The binder covered a patch of Periweissella cysteine desulfurase formed by two helical stretches and their neighboring loops, where an exposed tyrosine lay among acidic and basic side chains.

Target sequence: MAFDKQVQLLGDTDTYSVHPSIKKYSLMDTGFIQQNSGAYQLMRQLEPNKAFNASFKLKIVFAQDLSGFKMKTVNALGNTVINIFTHKNSEVLTQQFHFYIQELVDREILVKD

Starting antibody Fv: VH: QVQLQESGPGLVKPSETLSLTCTVSGFSVGKYRNHWVRQAPGKGLEWLGVISFRGWTSYNTPFTSRLTISVDTSKNQFSLKLSSVTAADTAVYYCARQYNSGIDHWGQGTLVTVSS VL: EIVLTQSPDFQSVTPKEKVTITCRASQSVDFFLHWYQQKPDQSPKLLIKHASTLLSGIPSRFSGSGSGTDFTLTINSLEAEDAATYYCQQDKNIPFTFGQGTKLEIK

Backbone model:
């Protein structure tokens, strides 16, 4: 799967880009974990009243050189993309998504376009 | 108003543990990266380490075996412990904060002398 | 570890003169280079972040430039209150590192 400099989630009206001041230690500080491939991965639950393994998840992966990222909202198993903006529980799901994204924007990881 | 204040003993015996606390006000310690930096008399600034707002620590290489930085968010404090001190650890110790880039606020510093 | 080397170590200067301090990194820090002022018996104060961004409340006579490995702090018209030690610092990579300092004194 290719990394992009700019990403829009399925159903979202907002687009996000890599922040020009992005730093590797900022990824670690916000909860990204470096994978064996060298890429940086963040996994966050979108359903606060469920166990992590049972929750829809936000998944974000940055390339090792921070040149681009991938972002998806997925089911509990991580194998199916979920449109959180049209889902019956979209109010809770999008609220959690925006909460996590705002931290990434505040910490100079992403820019909201 | 943002303030950081170092506290702890000014005199520590060789081989013992230097222990300092930084009390902060005007911000939540849990929302910033919190640093310790020291300056030996007449010398430059030496970065010791940082604790992130998510509790991750990173230490400068010479200190990895001796240094512990911790945070107590309920007291709005973070602390430093440096074990097995020698006279070479005599310095002014600063606590300081960073949001994203640059260390934007510093405590006034506290002199710690390592002496018998 | 990224070593920052400042030049000069010391400079005695006349008020109103232009002062230039350089900082060279042992490897690229992109623009993650910051400048601090430390007056005698005081804690450091952040002047400039990201090589060239002046912090609020810092006089406009201060400016910074550079990227990668070579950086410059400039004081366009030195004032007596600018007598201090100046440090560059990088936060691209852990460990964070400071230059050795440049001390400015008034003639």
């Amino acid at each position: 799967m290719a990394f992009d400099k700019q990403v829009q989630l399925l159903g979202d009206t907002d687009t996000y880009s890599v922040h020009p001041s992005i730093k590797k230690y900022s990824l670690m500080d916000t909860g990204f974990i470096q994978q064996n491939s060298g890429a940086y991965q963040l996994m966050r639950q979108l359903e606060p009243n469920k166990a992590f393994n049972a929750s829809f998840k936000l998944k974000i992966v940055f390339a090792q050189d921070l040149s681009g990222f991938k972002m998806k909202t997925v089911n509990a198993l991580g194998n199916t993309v979920i449109n959180i903006f049209t889902h019956k529980n979209s109010e809770v799901l999008t609220q959690q998504f925006h909460f996590y994204i705002q931290e990434l924007v505040d910490r100079e990881i992403l820019v909201k376009d | 108003q943002v303030q950081l204040q170092e506290s702890g003993p000014g005199l520590v015996k060789p081989s013992e543990t230097l222990s300092l606390t930084c009390t902060v006000s005007g911000f939540s310690v849990g929302k910033y990266r919190n640093h310790w930096v020291r300056q030996a008399p007449g010398k430059g600034l030496e970065w010791l380490g940082v604790i992130s707002f998510r509790g991750w620590t990173s230490y400068n290489t010479p200190f990895t075996s001796r240094l512990t930085i911790s945070v107590d968010t309920s007291k709005n404090q973070f602390s430093l412990k440096l074990s097995s001190v020698t006279a070479a650890d005599t310095a002014v110790y600063y606590c300081a904060r960073q949001y994203n880039s640059g260390i934007d606020h510093w405590g006034q510093g506290t002199l710690v002398t390592v002496s018998s | 570890e990224i070593v920052l080397t400042q030049s000069p170590d010391f400079q005695s200067v006349t008020p109103k003169e232009k002062v230039t301090i350089t900082c060279r990194a042992s490897q690229s820090v992109d623009f993650f280079l910051h400048w601090y002022q430390q007056k005698p018996d005081q804690s450091p104060k952040l002047l400039i972040k990201h090589a060239s961004t002046l912090l609020s409340g810092i006089p406009s006579r201060f400016s910074g430039s550079g990227s990668g490995t070579d950086f410059t702090l400039t004081i366009n018209s030195l004032e007596a209150e600018d007598a201090a030690t100046y440090y560059c610092q990088q936060d691209k990579n852990i460990p964070f590192t400071f230059g050795q300092g440049t001390k400015l004194e008034i003639k």

Binder residues carry H: or L: for the heavy or light chain, target residues have no prefix, and numbering is sequential along each chain. All structures and binding changes were computed, not measured.

In the starting model, H:Arg33 and L:Asp91 formed salt bridges with Asp29 and Lys23, respectively, and both joined L:Phe96 in packing against Tyr25. CDR-H2 covered Met28 to Thr30, while CDR-H3 reached Asp106 to Glu108. This Fv was the first working design.

## Step 1: Three heavy-chain loops

The binder with H:R33S/H:W56Y/H:N100Q was predicted to underperform the working design by far. The mutations removed the arginine paired with Asp29, the tryptophan lying on Met28, and the asparagine hydrogen-bonded to Lys23 and the Asp106 backbone. No reliable pose emerged to show which loss mattered.

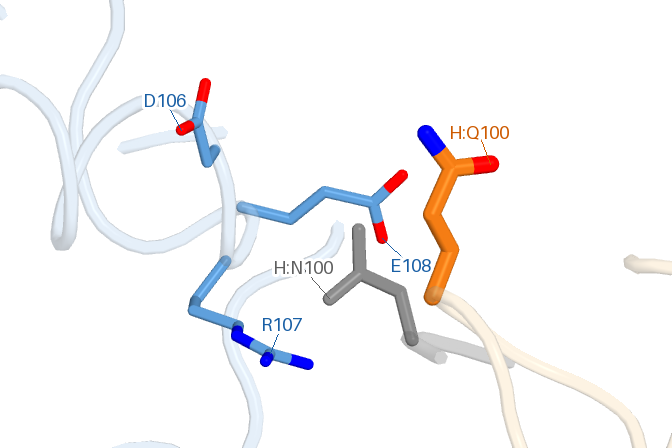
H:N100Q is laid onto the earlier pose, with the old side chain gray, the new one orange, and target residues Asp106, Arg107 and Glu108 blue. Dashes in these pictures mark polar contacts in a single prediction; some don't hold up in repeat predictions, and the text doesn't count them.

## Step 2: Larger side chains

The model suggested that H:S52K/H:N100W severely hindered recognition of the target. H:Ser52 had rested against Asp29, and H:Asn100 against Arg107 and Glu108. Larger residues may not have fitted there, although the variant's placement was too uncertain to tell.

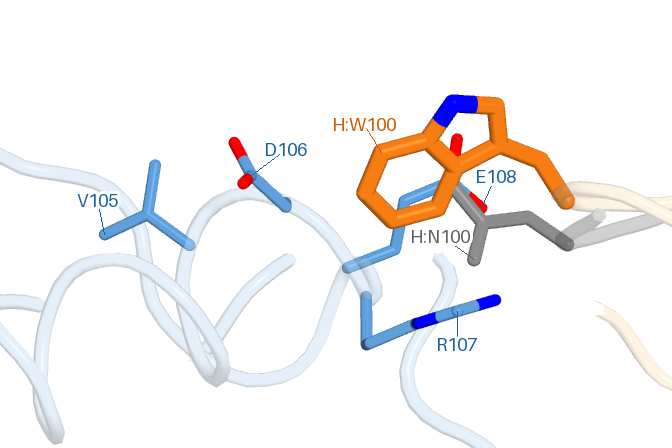
H:N100W is overlaid on the earlier pose beside Val105, Asp106, Arg107 and Glu108.

## Step 3: Histidine and lysine

In the H:R33H/H:S101K variant, predicted binding was far weaker than in the working design. Histidine, short and mostly neutral, was an unlikely salt-bridge partner for Asp29, and lysine put a positive charge where H:Ser101 had hydrogen-bonded to Lys23. Without a dependable structure, both explanations remained tentative.

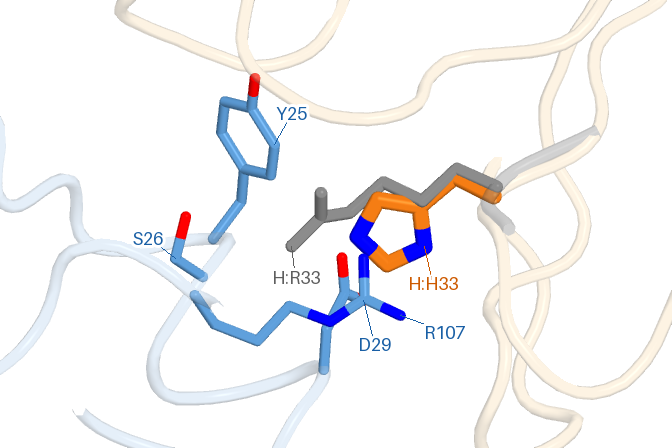
H:R33H is overlaid on the earlier pose near Tyr25, Ser26, Asp29 and Arg107.

## Step 4: CDR-H1 and CDR-L1

Against the target, the H:R33Y/L:F32D form was predicted to perform better than the working design. H:Tyr33 still packed on Tyr25 and Asp29, trading the salt bridge for a hydrogen bond. L:Asp32 kept phenylalanine's packing on Ser21 and Lys23, adding a hydrogen bond to the serine and a salt bridge to the lysine. That charge pairing plausibly helped, and both mutations were carried forward.

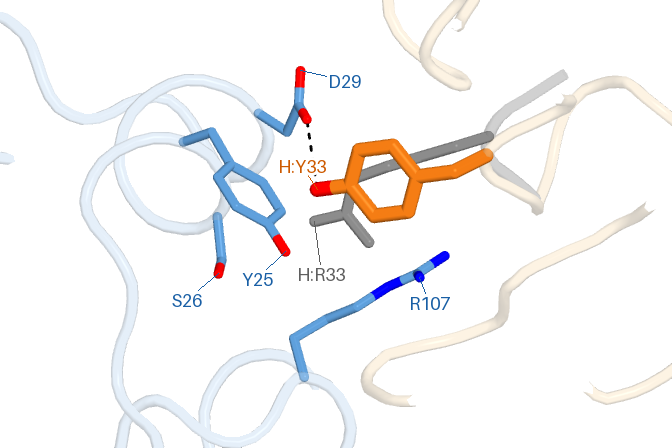
H:R33Y is shown with Tyr25, Ser26, Asp29 and Arg107.

## Step 5: CDR-H1 and CDR-L3

The binder with H:Y33R/L:N93D was predicted to outbind the working design. The restored arginine regained its Asp29 salt bridge and hydrogen-bonded to Ser26, despite lying near the like-charged Arg107. Neither residue at L:93 made steady contact, so the contacts pointed to the arginine, though an indirect effect of the aspartate remained possible. Both mutations were kept.

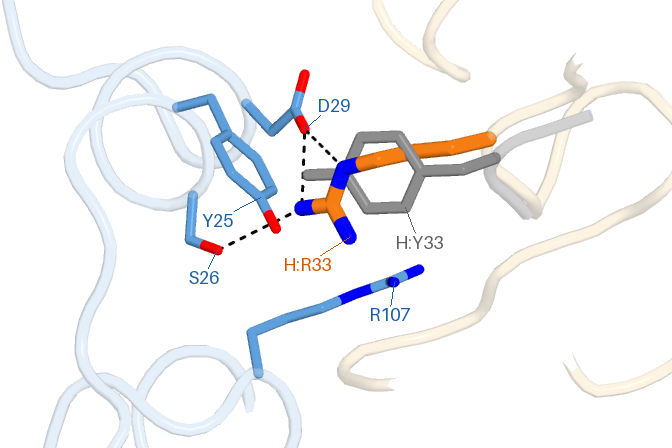
H:Y33R is shown with Tyr25, Ser26, Asp29 and Arg107.

## Step 6: Two tyrosines

The model suggested that H:R33Y/H:F53Y left recognition about the same. H:Tyr33 again offered Asp29 a hydrogen bond in place of a salt bridge. In CDR-H2, H:Tyr53 packed on Asp29 and Arg107 as phenylalanine had, its hydroxyl finding no target partner. The working design stayed unchanged.

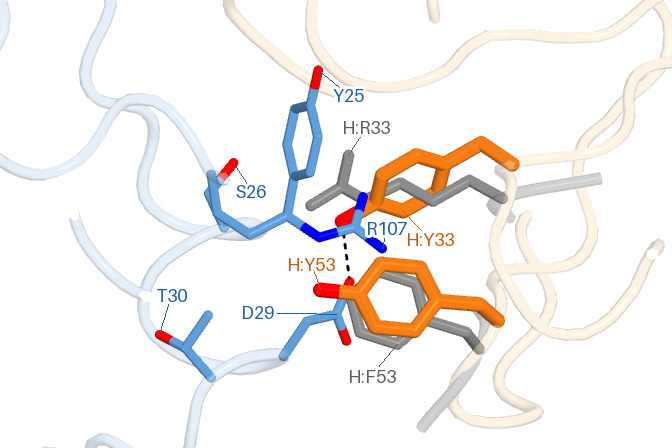
H:R33Y/H:F53Y appears beside Tyr25, Asp29, Thr30 and Arg107.

## Step 7: Histidine and isoleucine

In the H:R33H/H:F53I variant, computed binding was much weaker than in the working design. H:His33 hydrogen-bonded to Asp29 but lost Tyr25 and Ser26, while H:Ile53 kept Asp29 but lost Arg107. The smaller side chains seemed unable to span neighboring target residues.

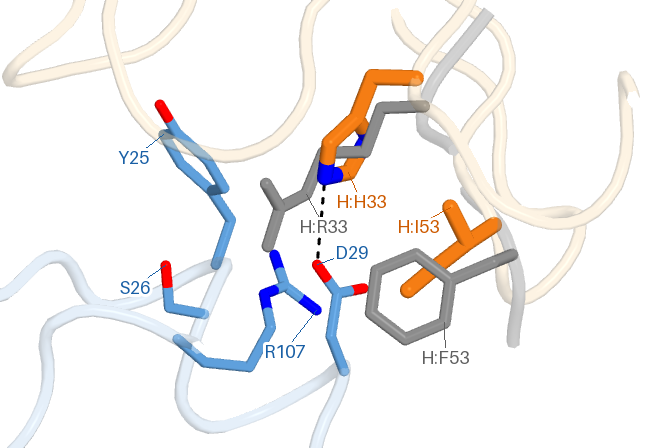
H:R33H/H:F53I appears beside Tyr25, Ser26, Asp29 and Arg107.

## Step 8: Both CDR3 loops

The H:S101I/L:F96L form was predicted to perform far worse than the working design. Isoleucine lacked the hydroxyl with which H:Ser101 could bond to Lys23 and Glu108, and leucine replaced an aromatic ring that had lain against Tyr25. Either loss could have mattered, but the complex was not modelled with confidence.

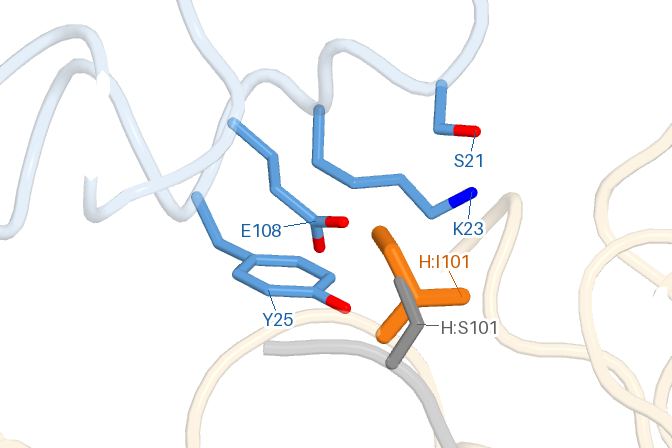
H:S101I is shown among Ser21, Lys23, Tyr25 and Glu108.

## Step 9: CDR-H1 and CDR-L2

The binder with H:R33W/L:H50N fell far short of the working design in predicted binding. Tryptophan contacted Tyr25 and Asp29 but gave up the salt bridge and the Ser26 bond. L:Asn50 kept histidine's hydrogen bond to Ser21 but not the one to Glu108. Bonds from H:Gln98 to Tyr25 and L:Asp32 to Ser21 also disappeared, suggesting a wider disturbance of the polar network.

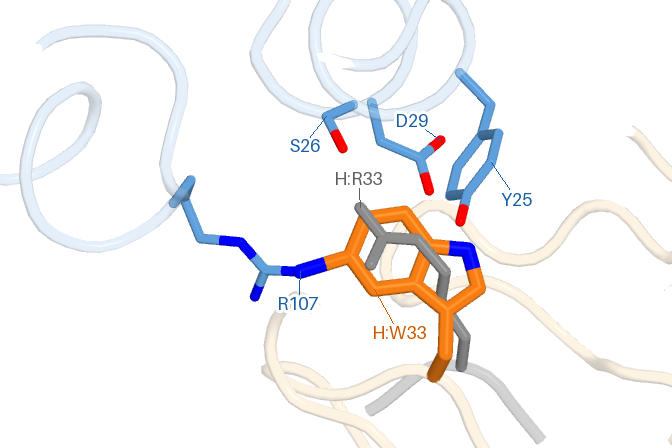
H:R33W is shown with Tyr25, Ser26, Asp29 and Arg107.

## Step 10: CDR-H3 and CDR-L3

The model suggested that H:Y99W/H:N100S/L:F96V greatly impaired recognition. H:Tyr99 and H:Asn100 had both packed on Arg107, and L:Phe96 on Tyr25. Serine and valine may have been too short to preserve those contacts, but no trustworthy pose was available to check.

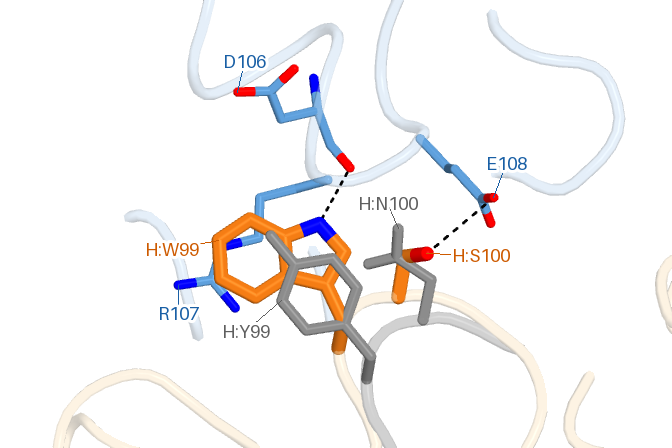
H:Y99W/H:N100S appears beside Asp106, Arg107 and Glu108.

## Step 11: Both CDR1 loops

In the H:G30S/H:R33Y/L:D32F variant, predicted binding was weaker than in the working design. Position H:30 made no steady contact before or after, while the other mutations removed salt bridges to Asp29 and Lys23. Because H:Tyr33 had been tolerated in step 6, losing L:Asp32 seemed the likelier cause.

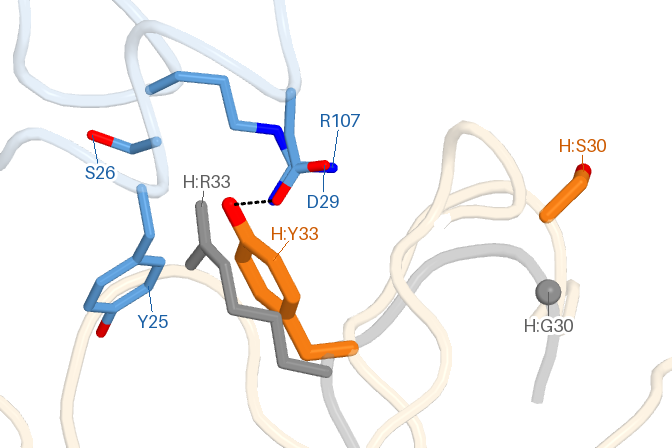
H:G30S/H:R33Y appears with Tyr25, Ser26, Asp29 and Arg107.

## Step 12: Three smaller side chains

The H:R33N/H:F53I/H:Y99L form performed far worse than the working design in the model. H:Asn33 held only a hydrogen bond to Asp29, and H:Ile53 merely grazed Asp29 and Arg107. H:Leu99 preserved tyrosine's packing and backbone hydrogen bond to Arg107, so the damage probably arose at the other two positions.

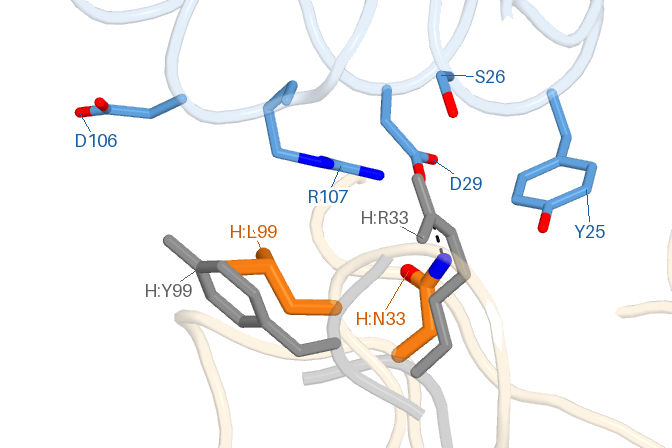
H:R33N/H:Y99L is shown near Tyr25, Asp29, Asp106 and Arg107.

## Step 13: Asparagine and aspartate

The binder with H:R33N/H:Y99D was predicted to underperform the working design by a wide margin. Asparagine again removed the charge and reach of H:Arg33, while aspartate replaced a ring that had packed on Arg107. The model could not settle on a binding mode, leaving their contributions unresolved.

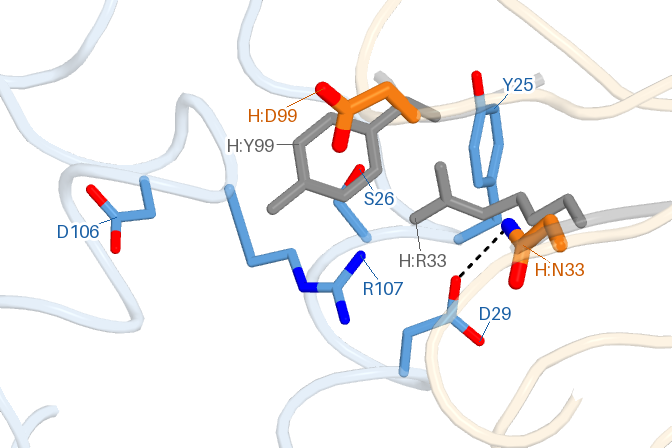
H:R33N/H:Y99D is shown near Tyr25, Asp29, Asp106 and Arg107.

## Step 14: Two lysines and a tyrosine

The model suggested that H:R54K/H:Y99K/L:D32Y strongly hindered recognition. The variant kept a positive charge at H:54, near Arg44, added another where H:Tyr99 had met Arg107, and removed an acidic partner of Lys23. Poor charge matching was a reasonable guess, since the new contacts could not be placed reliably.

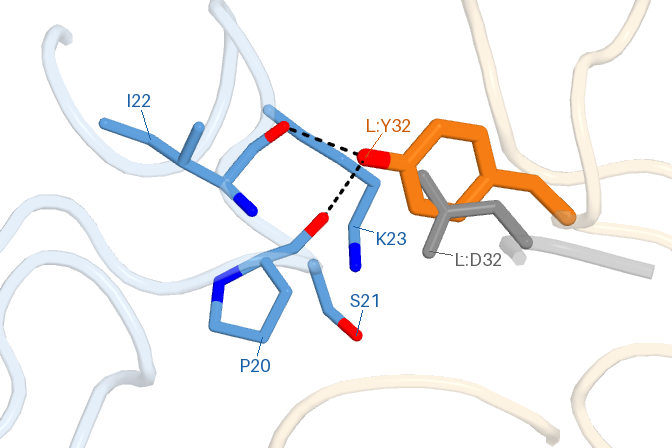
L:D32Y is shown beside Pro20, Ser21, Ile22 and Lys23.

## Step 15: CDR-H2, CDR-H3 and CDR-L1

In the H:R54Y/H:Y99D/L:D30S variant, predicted binding was stronger than in the working design. H:Arg54 had bonded to the Asp29 backbone but lain near Arg44. The neutral tyrosine instead packed on Thr30 and hydrogen-bonded to Glu103, plausibly improving the fit while easing repulsion.

H:Asp99 gave up the Arg107 contacts, and L:Ser30 lost a glancing touch on Pro20. Neither engaged the target steadily, which suggested that H:Tyr99 was dispensable and cast suspicion on H:R33N in step 13. All three mutations were carried forward.

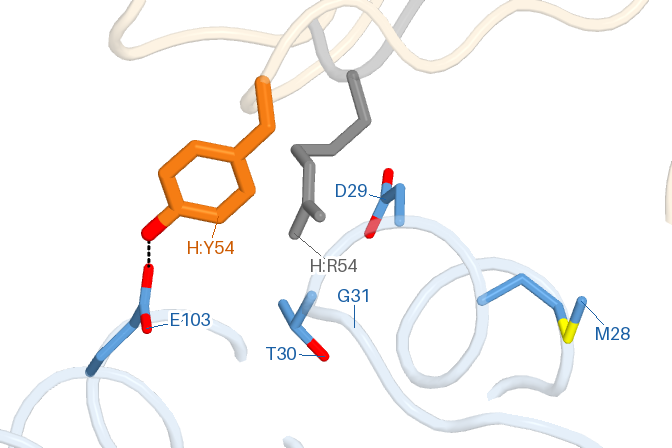
H:R54Y is shown with Met28, Asp29, Thr30 and Glu103.

## Step 16: CDR-H1 and CDR-H2

Against the target, the H:R33Y/H:W56F form was predicted to perform far worse than the working design. This time H:Tyr33 kept Tyr25 but hydrogen-bonded to Arg107 rather than Asp29. H:Phe56 lost tryptophan's contact with Met28, and H:Phe53 no longer packed on Asp29 or Thr30. The smaller ring, a poorer fit for tyrosine in this background, or both may have unsettled CDR-H2.

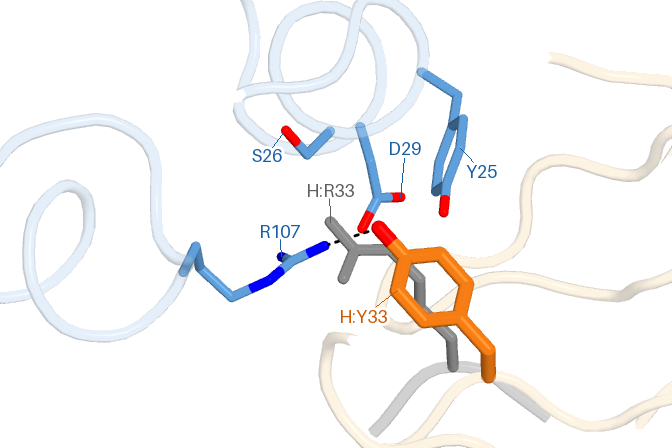
H:R33Y is shown with Tyr25, Ser26, Asp29 and Arg107.

## What the predictions favored

The best design came from step 15, and its predicted binding was far better than that of the starting Fv, from which it differed by H:R54Y/H:Y99D/L:D30S/L:F32D/L:N93D.

Final sequence: VH: QVQLQESGPGLVKPSETLSLTCTVSGFSVGKYRNHWVRQAPGKGLEWLGVISFYGWTSYNTPFTSRLTISVDTSKNQFSLKLSSVTAADTAVYYCARQDNSGIDHWGQGTLVTVSS VL: EIVLTQSPDFQSVTPKEKVTITCRASQSVSFDLHWYQQKPDQSPKLLIKHASTLLSGIPSRFSGSGSGTDFTLTINSLEAEDAATYYCQQDKDIPFTFGQGTKLEIK

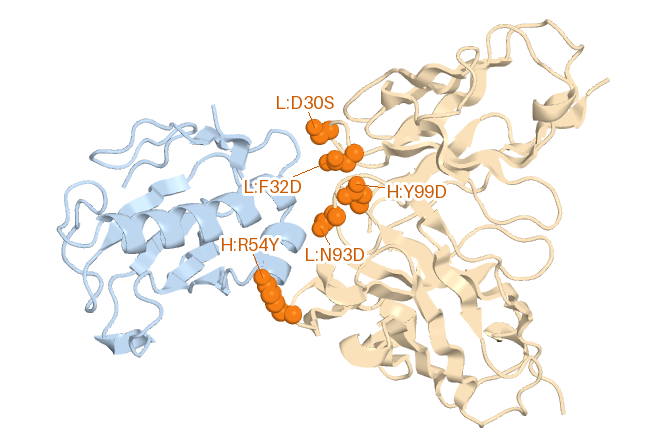
The final complex shows the target in pale blue, the binder in pale orange, and side chains that differ from the start as orange spheres.

Because mutations always came in groups, the preferences at single positions were inferred. The predictions favored opposite charges facing Asp29 and Lys23: arginine at H:33, with tyrosine sometimes tolerated, and aspartate at L:32 beside the unvaried L:Asp91. Around Tyr25, the best design packed H:Arg33, L:Ile94 and the aromatic L:Phe96, with a hydrogen bond from H:Gln98.

In CDR-H2, the predictions favored a small H:Ser52 alongside aromatics: phenylalanine or tyrosine at H:53 spanning Asp29 and Arg107, tyrosine at H:54 reaching Glu103, and tryptophan at H:56 over Met28. They also favored keeping the polar H:Asn100, H:Ser101 and L:His50. They disfavored combinations that shortened H:33, shrank the aromatics at H:53, H:56 or L:96, enlarged H:52 or H:100, or placed lysine beside the target's Lys23 or Arg107.